Side-chain chemistry of a minibinder interface with acylphosphatase-2

A site that mixes exposed backbone, nonpolar side chains and charges of both signs poses a difficult chemical problem: a binder must cover the greasy parts while replacing the water it strips from the polar ones. The target here, acylphosphatase-2 from Bilateria, presented such a site to a helical minibinder of 80 residues. All structures and outcomes were computed, so the effects on binding, however reasonable, remain unmeasured predictions.

Target sequence: MANLAKATGKLKSVDYEVFGRVQGVCFRMYTEDEARKLGVVGWVKNTRQGTVTGQVQGPEDKVNSMKAWLSRVGSPSSRIDRIDFNDEKEITKLQYNGFSTRY

Starting binder sequence: MNIDLLMIKFIEAFKSGDKELGKKTKREIYKEAFKSVSPEYKKEIEYLFSLGIEKYPKWNEDDLMEFLQHTLLIIKESNQ

Predicted complex (target, then binder):
């Protein structure tokens, strides 16, 4: 099942930055769990500016699902005011083994 | 509500590395949070604590405080 889905799609990489009430609400922990459920890899980090930033890589449809979650869902107590996506590109190989929180 | 006192005990257990006190106080905090929220938030509390238990071994003190603060925010929002 997973091999067939991978064979029909391309791998994507995208950077993101989430603005709003996104720190102090376990956003990173929920992001890790959503990434695990979708099967995408990358990382997530709090910034000193009060935002959450990171990178997501995986099959295009799964990256699109993750982008939607980051844009409209987040953690239960978060308020997502805006999200920027940057450097979205096709890649040939995943650059991470899983999805992790950076400090 | 006793949840604030339980959270203080949990922080103390975390800082001291007291695994038995930590396990006990985590369970007590879960029970109080679950009891304190309206029915529609009960699954959210279950999910939060299942993630917290899974991620706990990797936490630093800031992660612990964020988890506890988030628990209180869910309870507050449930009671609005």
């Amino acid at each position: 099942m997973a091999n067939l889905a991978k064979a029909t799609g391309k791998l994507k990489s995208v950077d993101y930055e989430v603005f709003g009430r996104v720190q102090g609400v376990c956003f990173r922990m929920y992001t890790e769990d959503e990434a695990r459920k979708l099967g995408v890899v990358g990382w997530v980090k709090n910034t000193r500016q009060g935002t959450v930033t990171g990178q997501v890589q995986g099959p295009e449809d799964k990256v699109n699902s993750m982008k939607a979650w980051l844009s409209r869902v987040g953690s239960p107590s978060s308020r997502i005011d805006r999200i920027d996506f940057n450097d979205e590109k096709e890649i040939t190989k995943l650059q991470y083994n899983g999805f992790s929180t950076r400090y | 509500m006793n949840i604030d006192l339980l959270m203080i005990k949990f922080i103390e257990a975390f800082k001291s590395g007291d695994k038995e006190l930590g396990k006990k106080t985590k369970r007590e905090i879960y029970k109080e949070a679950f009891k304190s929220v309206s029915p529609e938030y009960k699954k959210e509390i279950e999910y939060l604590f299942s993630l917290g238990i899974e991620k706990y071994p990797k936490w630093n003190e800031d992660d612990l405080m964020e988890f506890l603060q988030h628990t209180l925010l869910i309870i507050k929002e449930s009671n609005q």

In the starting model, the binder's third helix lay against the target helix bearing Met29, Tyr30 and Asp33. Its fourth helix ran past the target's Arg28, the loop from Gly24 to Cys26, and Ser77. Each mutant was built on the working design, the best found up to that point, and compared with it.

1. Asn60 to Val and Glu66 to Asp made predicted binding much weaker, and no reliable pose emerged. Binder Glu66 had hydrogen-bonded to the backbone of target Gly24, Val25 and Cys26 and paired with Arg28, whereas Asn60, in a loop, had only grazed target Tyr103. Aspartate keeps the charge with less reach, but the effects of the two changes could not be separated.

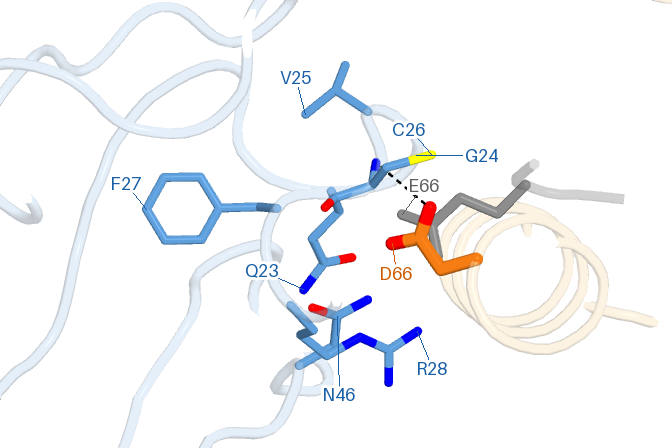
Glu66 to Asp beside target Gly24 to Arg28, with the old side chain gray, the new one orange and target residues blue. Each close-up shows one of several predicted models, with close polar atoms joined by dashes; a bond that most other predictions lack is treated as absent in the text.

2. With Leu48 to Tyr and Gln69 to Asn, the mutant was much less likely to bind, by the model. Leu48 had rested on target Tyr30, while Gln69 had no lasting contact. A large ring with a hydroxyl may have fitted poorly there, although no dependable pose was available to show it.

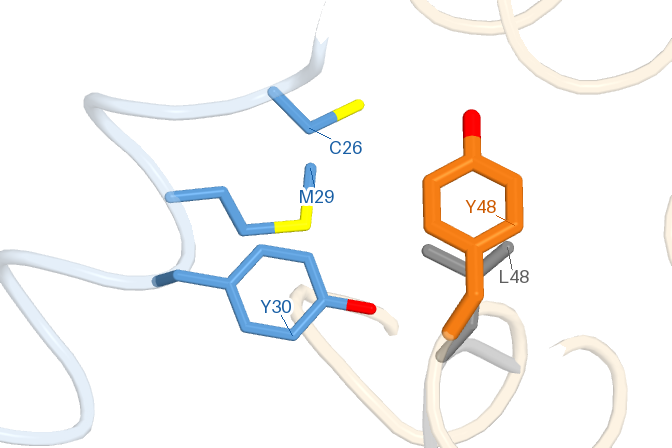
Leu48 to Tyr near target Cys26, Met29 and Tyr30.

3. Leu73 to Ile and Glu77 to Leu weakened predicted binding. Both fourth-helix positions now only brushed target Ser77, and the salt bridge from binder Glu77 to target Arg21 was gone. Binder His70 gained a hydrogen bond to Ser77, apparently too little to make up for these losses.

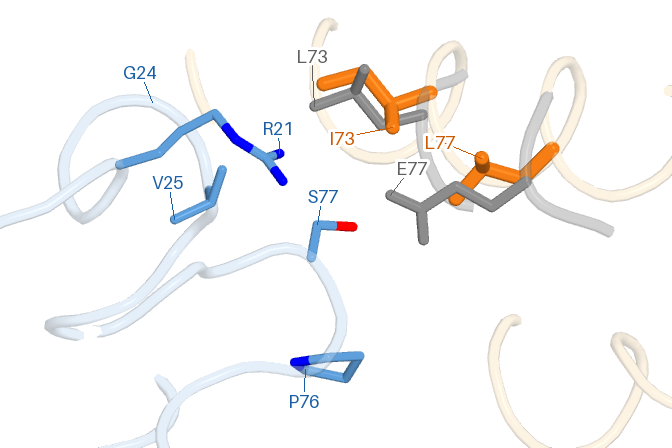
Glu77 to Leu and Leu73 to Ile near target Arg21, Pro76 and Ser77.

4. Predicted binding was much weaker after Leu51 to Asn and Glu77 to Leu, and the pose became uncertain. Leu51 had lain across target Met29, Tyr30 and Asp33. A small amide would cover that largely nonpolar patch poorly, plausibly compounding the removal of the charge facing target Arg21.

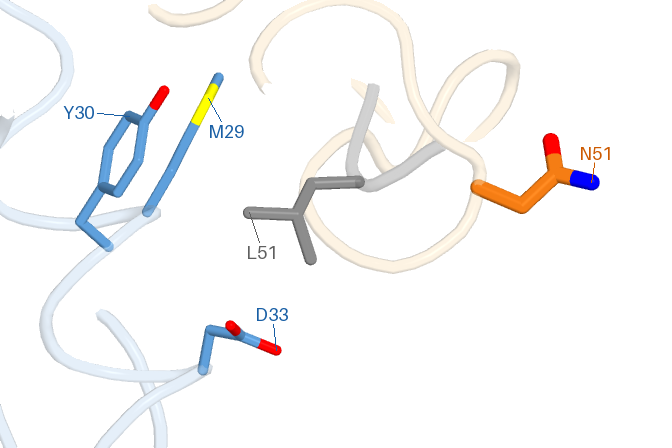
Leu51 to Asn against target Met29, Tyr30 and Asp33.

5. Leu48 to Thr and Glu77 to His left the mutant less likely to bind, by the model, with no trustworthy pose. Threonine offers target Tyr30 less surface than leucine, and histidine cannot supply an anion to target Arg21; either could have mattered.

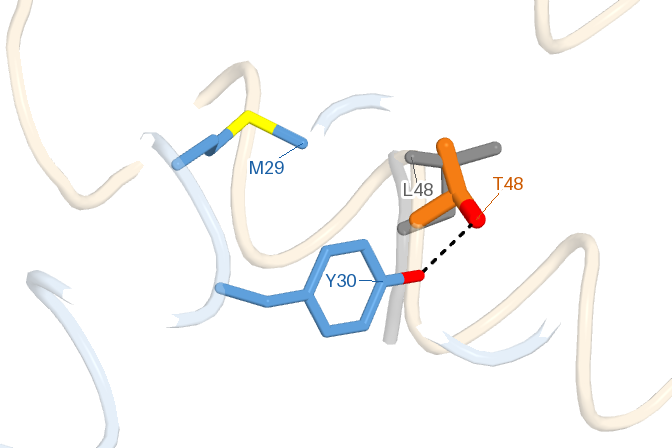
Leu48 to Thr near target Met29 and Tyr30.

6. Leu48 to Phe and Glu66 to Asn gave much weaker predicted binding and no settled pose. Phenylalanine kept a nonpolar group for target Tyr30, but asparagine removed the charge that had engaged Arg28 and the neighbouring loop. Backbone NH groups are good partners for a carboxylate, which made position 66 the likelier cause.

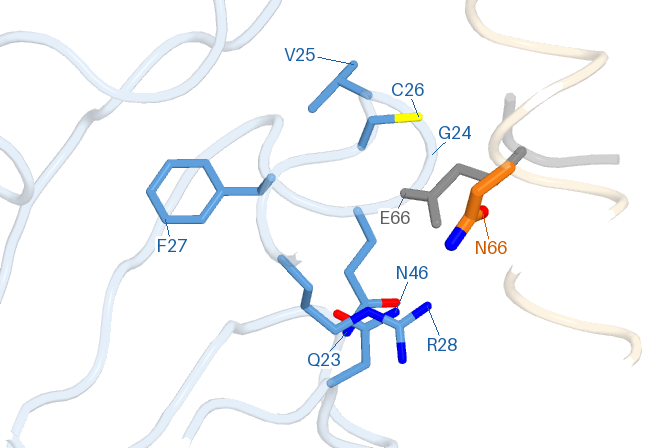
Glu66 to Asn beside target Gly24, Val25, Cys26 and Arg28.

7. The mutant with Leu48 to Arg and Asp63 to Thr was much less likely to bind, by the model, and could not be placed with confidence. Asp63, on the fourth helix, had paired with target Arg28 and hydrogen-bonded to Tyr103. Threonine could not keep that ion pair, while arginine put a charge where leucine had met target Tyr30.

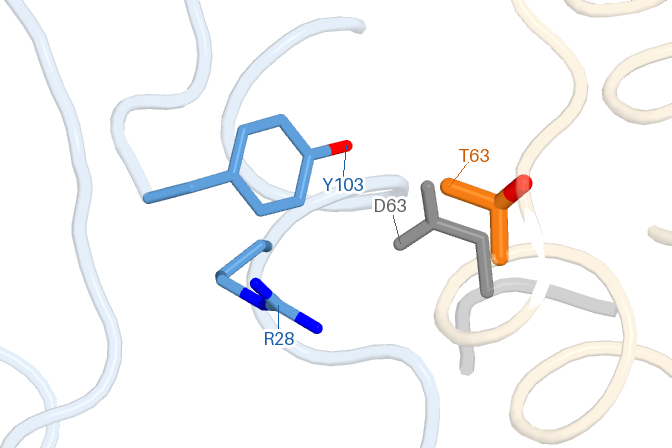
Asp63 to Thr near target Arg28 and Tyr103, with the mutant overlaid on the earlier pose.

8. Glu66 to Val and Leu73 to Gln greatly weakened predicted binding, leaving no credible pose. Valine's side chain can neither accept hydrogen bonds from the target loop nor balance Arg28. That probably outweighed any disturbance of Leu73's packing on target Ser77, though neither change was tested alone.

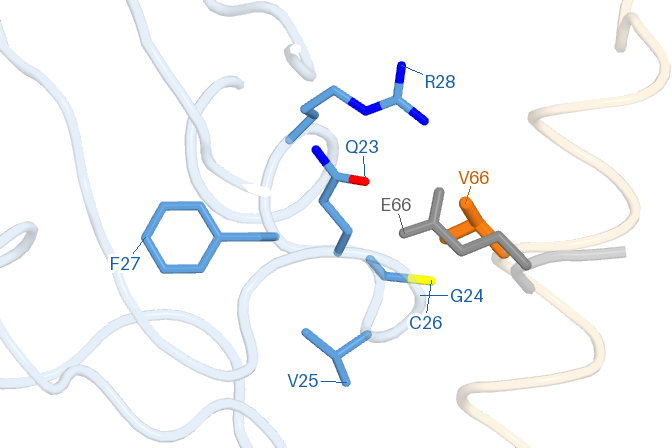
Glu66 to Val beside target Gly24 to Arg28, with the mutant overlaid on the earlier pose.

9. After Leu51 to Asn and Asp63 to Leu, binding was much less likely, by the model, and the pose was unresolved. The pair put a polar group at the target's Met29 and Tyr30 and a nonpolar one at its Arg28 and Tyr103, presumably mismatching both surfaces.

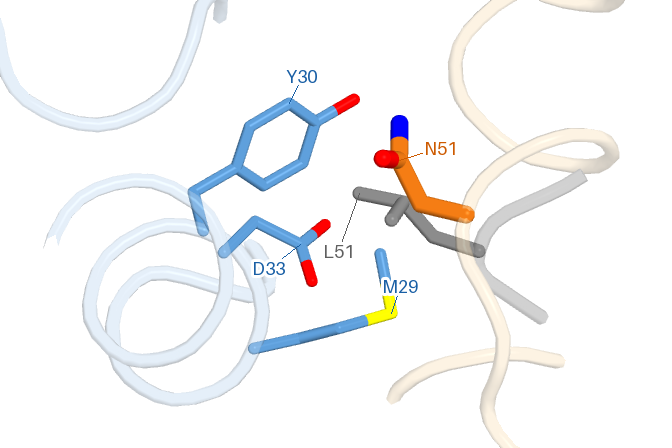
Leu51 to Asn facing target Met29, Tyr30 and Asp33.

10. Tyr47 to Gln and Gly52 to Tyr, both in the third helix, made predicted binding weaker. Tyr47 had packed against target Tyr30 and hydrogen-bonded to Asp33 and Lys37; glutamine only skimmed Tyr30 and Pro76. The new Tyr52 settled on target Cys26 and Met29, but binder Leu48 lost its packing on Tyr30, so the added surface seemed not to repay the losses.

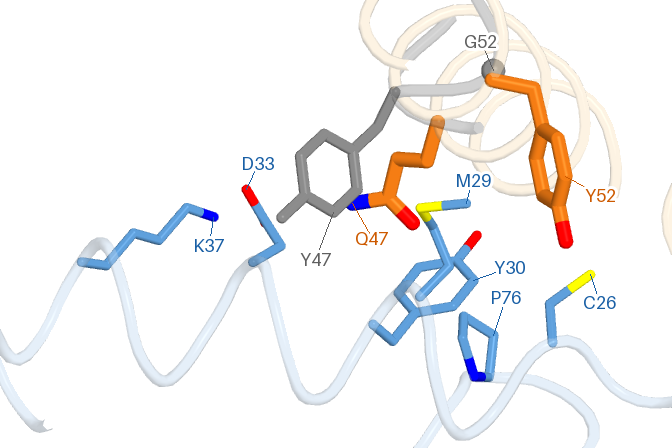
Tyr47 to Gln and Gly52 to Tyr near target Cys26, Met29, Tyr30, Asp33 and Lys37.

11. With Leu48 to Tyr and Leu51 to Phe, predicted binding was much weaker and no firm pose was found. Both leucines had touched target Tyr30, and two rings a helical turn apart may have crowded it.

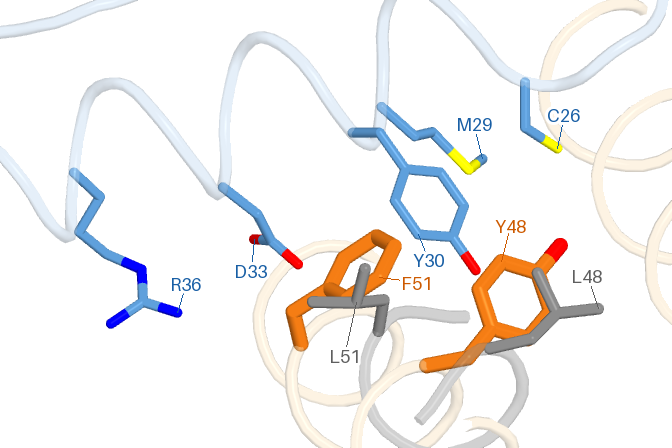
Leu51 to Phe and Leu48 to Tyr near target Met29, Tyr30 and Asp33.

12. Glu66 to Asp and Ile74 to Val made binding less likely, by the model. Asp66 kept the backbone hydrogen bonds and the bridge to target Arg28 but no longer packed on Gly24, while position 74 remained marginal to target Ser77. The shorter acid thus seemed workable but less snug, hinting that Val60 had contributed to the larger drop in the first mutant.

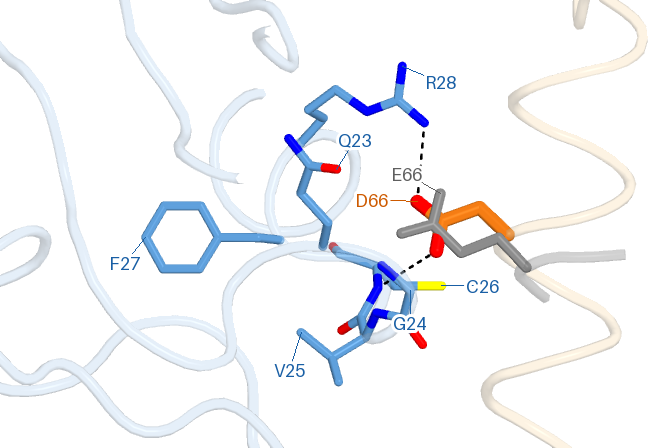
Glu66 to Asp beside target Gly24, Val25, Cys26 and Arg28.

13. Leu48 to Phe and Leu73 to Ile left predicted binding essentially unchanged, and the working design was retained. Phe48 reached target Cys26 as well as Tyr30, while Ile73 loosened on target Ser77 and binder Glu44 and Lys55 lost packing. Tolerance of this pair pointed to Leu77 in the third mutant and Asn66 in the sixth as the main liabilities.

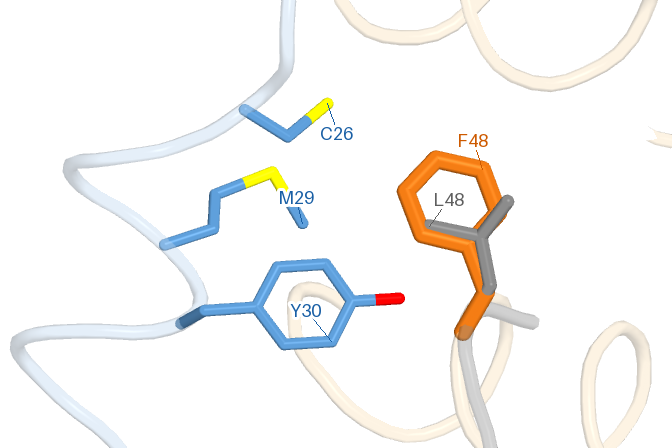
Leu48 to Phe near target Cys26, Met29 and Tyr30.

14. Glu44 to His and Asp62 to Glu made predicted binding much stronger, and this mutant became the working design. His44 packed on target Pro76, as glutamate had, and binder His70 shifted its packing from target Ser77 to Pro76. Asp62 had lacked a steady partner, but the longer Glu62 formed a salt bridge with target Arg28. Both that reach and a ring against proline could have helped.

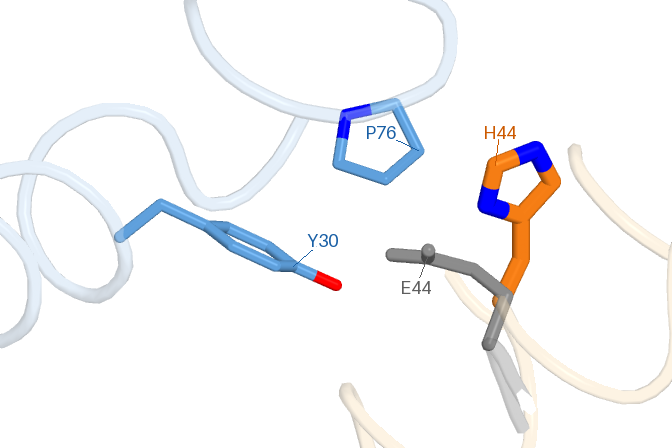
Glu44 to His near target Tyr30 and Pro76.

15. Phe67 to Ile and Glu77 to Val rendered the mutant much less likely to bind, by the model. Ile67 packed on target Cys26 and Met29, which phenylalanine had only grazed, but binder Lys55 lost its packing on Met29. Val77 gave up all lasting contact with target Arg21 and Ser77, again suggesting a need for the acid.

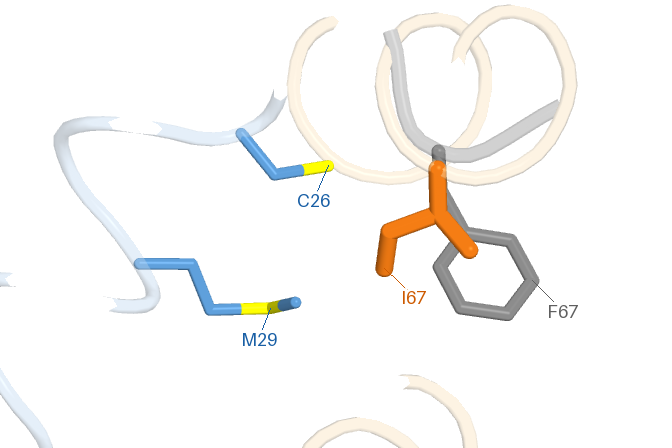
Phe67 to Ile near target Cys26 and Met29.

16. Predicted binding was weaker with Leu51 to Pro and Glu77 to Met. Met77 still lay against target Ser77 but made no salt bridge or hydrogen bond. Pro51 lost contact, and binder Ile53 took over the target's Met29, Tyr30 and Asp33, suggesting that proline had distorted the third helix. Binder Lys55 also lost its bridge to target Glu32.

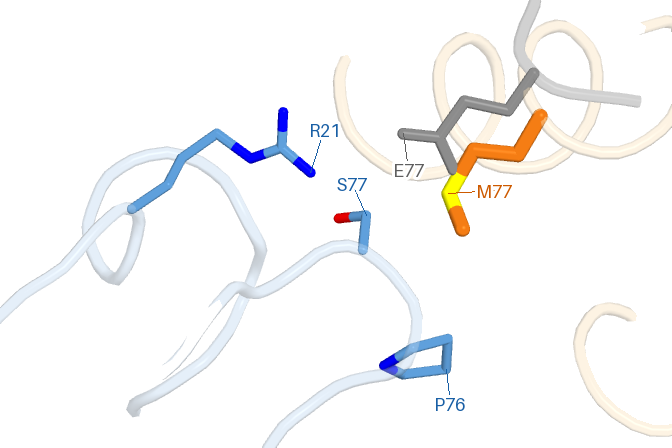
Glu77 to Met near target Arg21, Pro76 and Ser77.

17. Tyr47 to Arg and Leu48 to Lys gave a mutant more likely to bind, by the model, and it became the working design. Arg47 kept the packing on target Tyr30 and formed a salt bridge with Asp33, despite the like charge of nearby Lys37. Lys48 made only glancing contacts, while binder Phe67 closed onto target Cys26 and Met29 and binder Asp63 regained its bridge to Arg28. The ion pair at position 47 was a plausible, though not isolated, source of the gain.

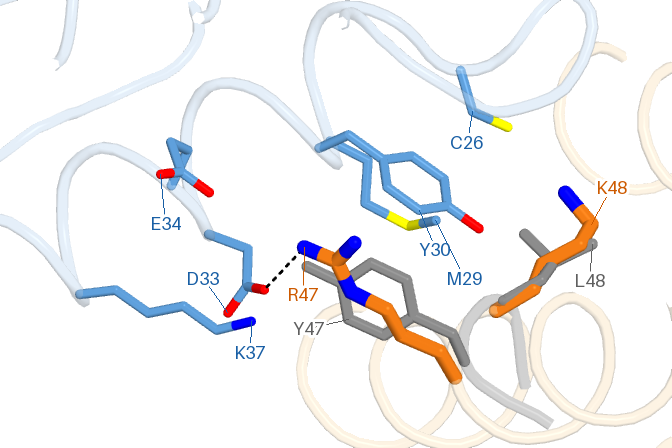
Tyr47 to Arg and Leu48 to Lys near target Met29, Tyr30, Asp33 and Lys37.

18. Leu5 to Arg and Asn60 to Val made predicted binding much weaker. Position 5, in the first helix, had no steady target contact either way, and Val60 packed on target Tyr103 as asparagine now did. Binder Lys55, Phe67 and His70 each lost a contact, but the changed residues' own contacts did not explain the drop. An effect on the binder's fold or loop shape was possible.

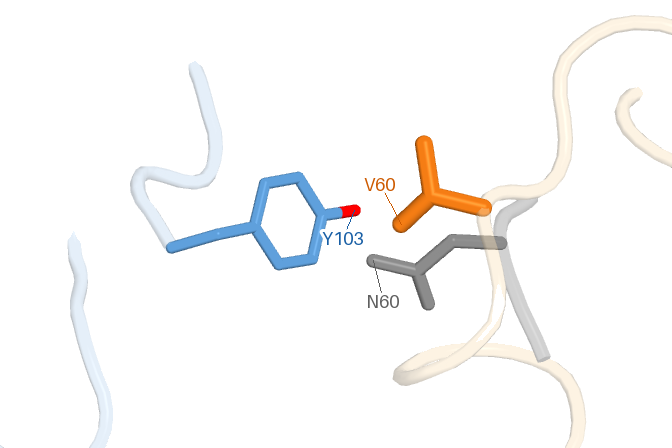
Asn60 to Val beside target Tyr103.

19. With Phe67 to Ile and His70 to Ile, binding was much less likely, by the model, and no convincing pose remained. Phe67 had covered target Cys26 and Met29. His70 had packed between the target's two loops and hydrogen-bonded to the backbone of Val25 and Pro76, a polar role that isoleucine could not fill and a possible reason for the loss.

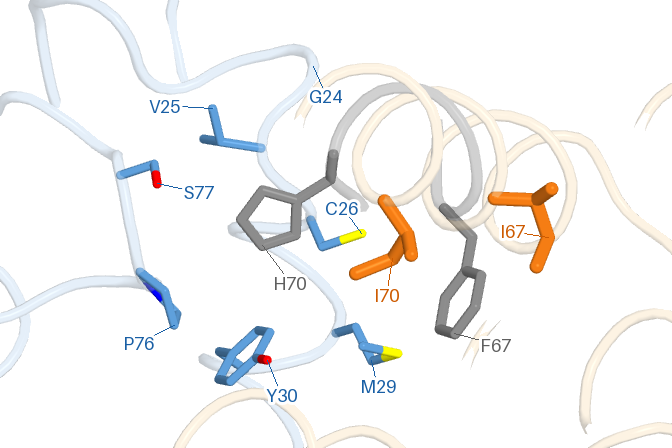
His70 to Ile and Phe67 to Ile near target Val25, Cys26, Met29 and Pro76, with the mutant overlaid on the earlier pose.

The best design overall was the seventeenth mutant, carrying Glu44 to His, Tyr47 to Arg, Leu48 to Lys and Asp62 to Glu. Its interface was modelled with confidence, and its predicted binding was much stronger than that of the starting design.

Final binder sequence: MNIDLLMIKFIEAFKSGDKELGKKTKREIYKEAFKSVSPEYKKHIERKFSLGIEKYPKWNEEDLMEFLQHTLLIIKESNQ

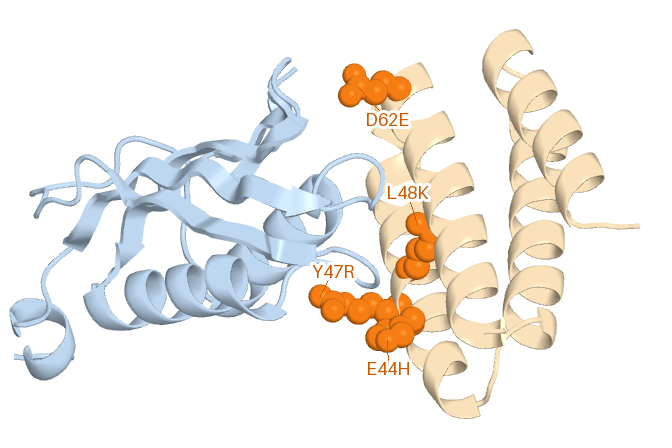
The final complex, with the target pale blue, the binder pale orange and side chains that differ from the start as orange spheres.

Although every change was tested in a pair, the predictions favored a consistent pattern. The fourth helix carried acids: Glu66 for the backbone of target Gly24 to Cys26, joined by Glu62 and Asp63 around target Arg28, and Glu77 for target Arg21 and Ser77. Binder His70 supplied hydrogen bonds between the target loops, His44 covered target Pro76, and Leu51 and Phe67 gave nonpolar cover around target Met29. On the third helix, the long cations Arg47 and Lys55 met target Asp33 and Glu32. Position 48 accommodated leucine, phenylalanine or lysine in suitable company.

The predictions disfavored mutants that removed the acids at binder positions 63, 66 or 77, shortened Glu66, or replaced Leu51 with asparagine, proline or phenylalanine. Tyrosine at 48, valine at 60 and isoleucine at 67 or 70 likewise appeared only in mutants predicted to bind more weakly, and added nonpolar contact did not appear to compensate for lost polar partners.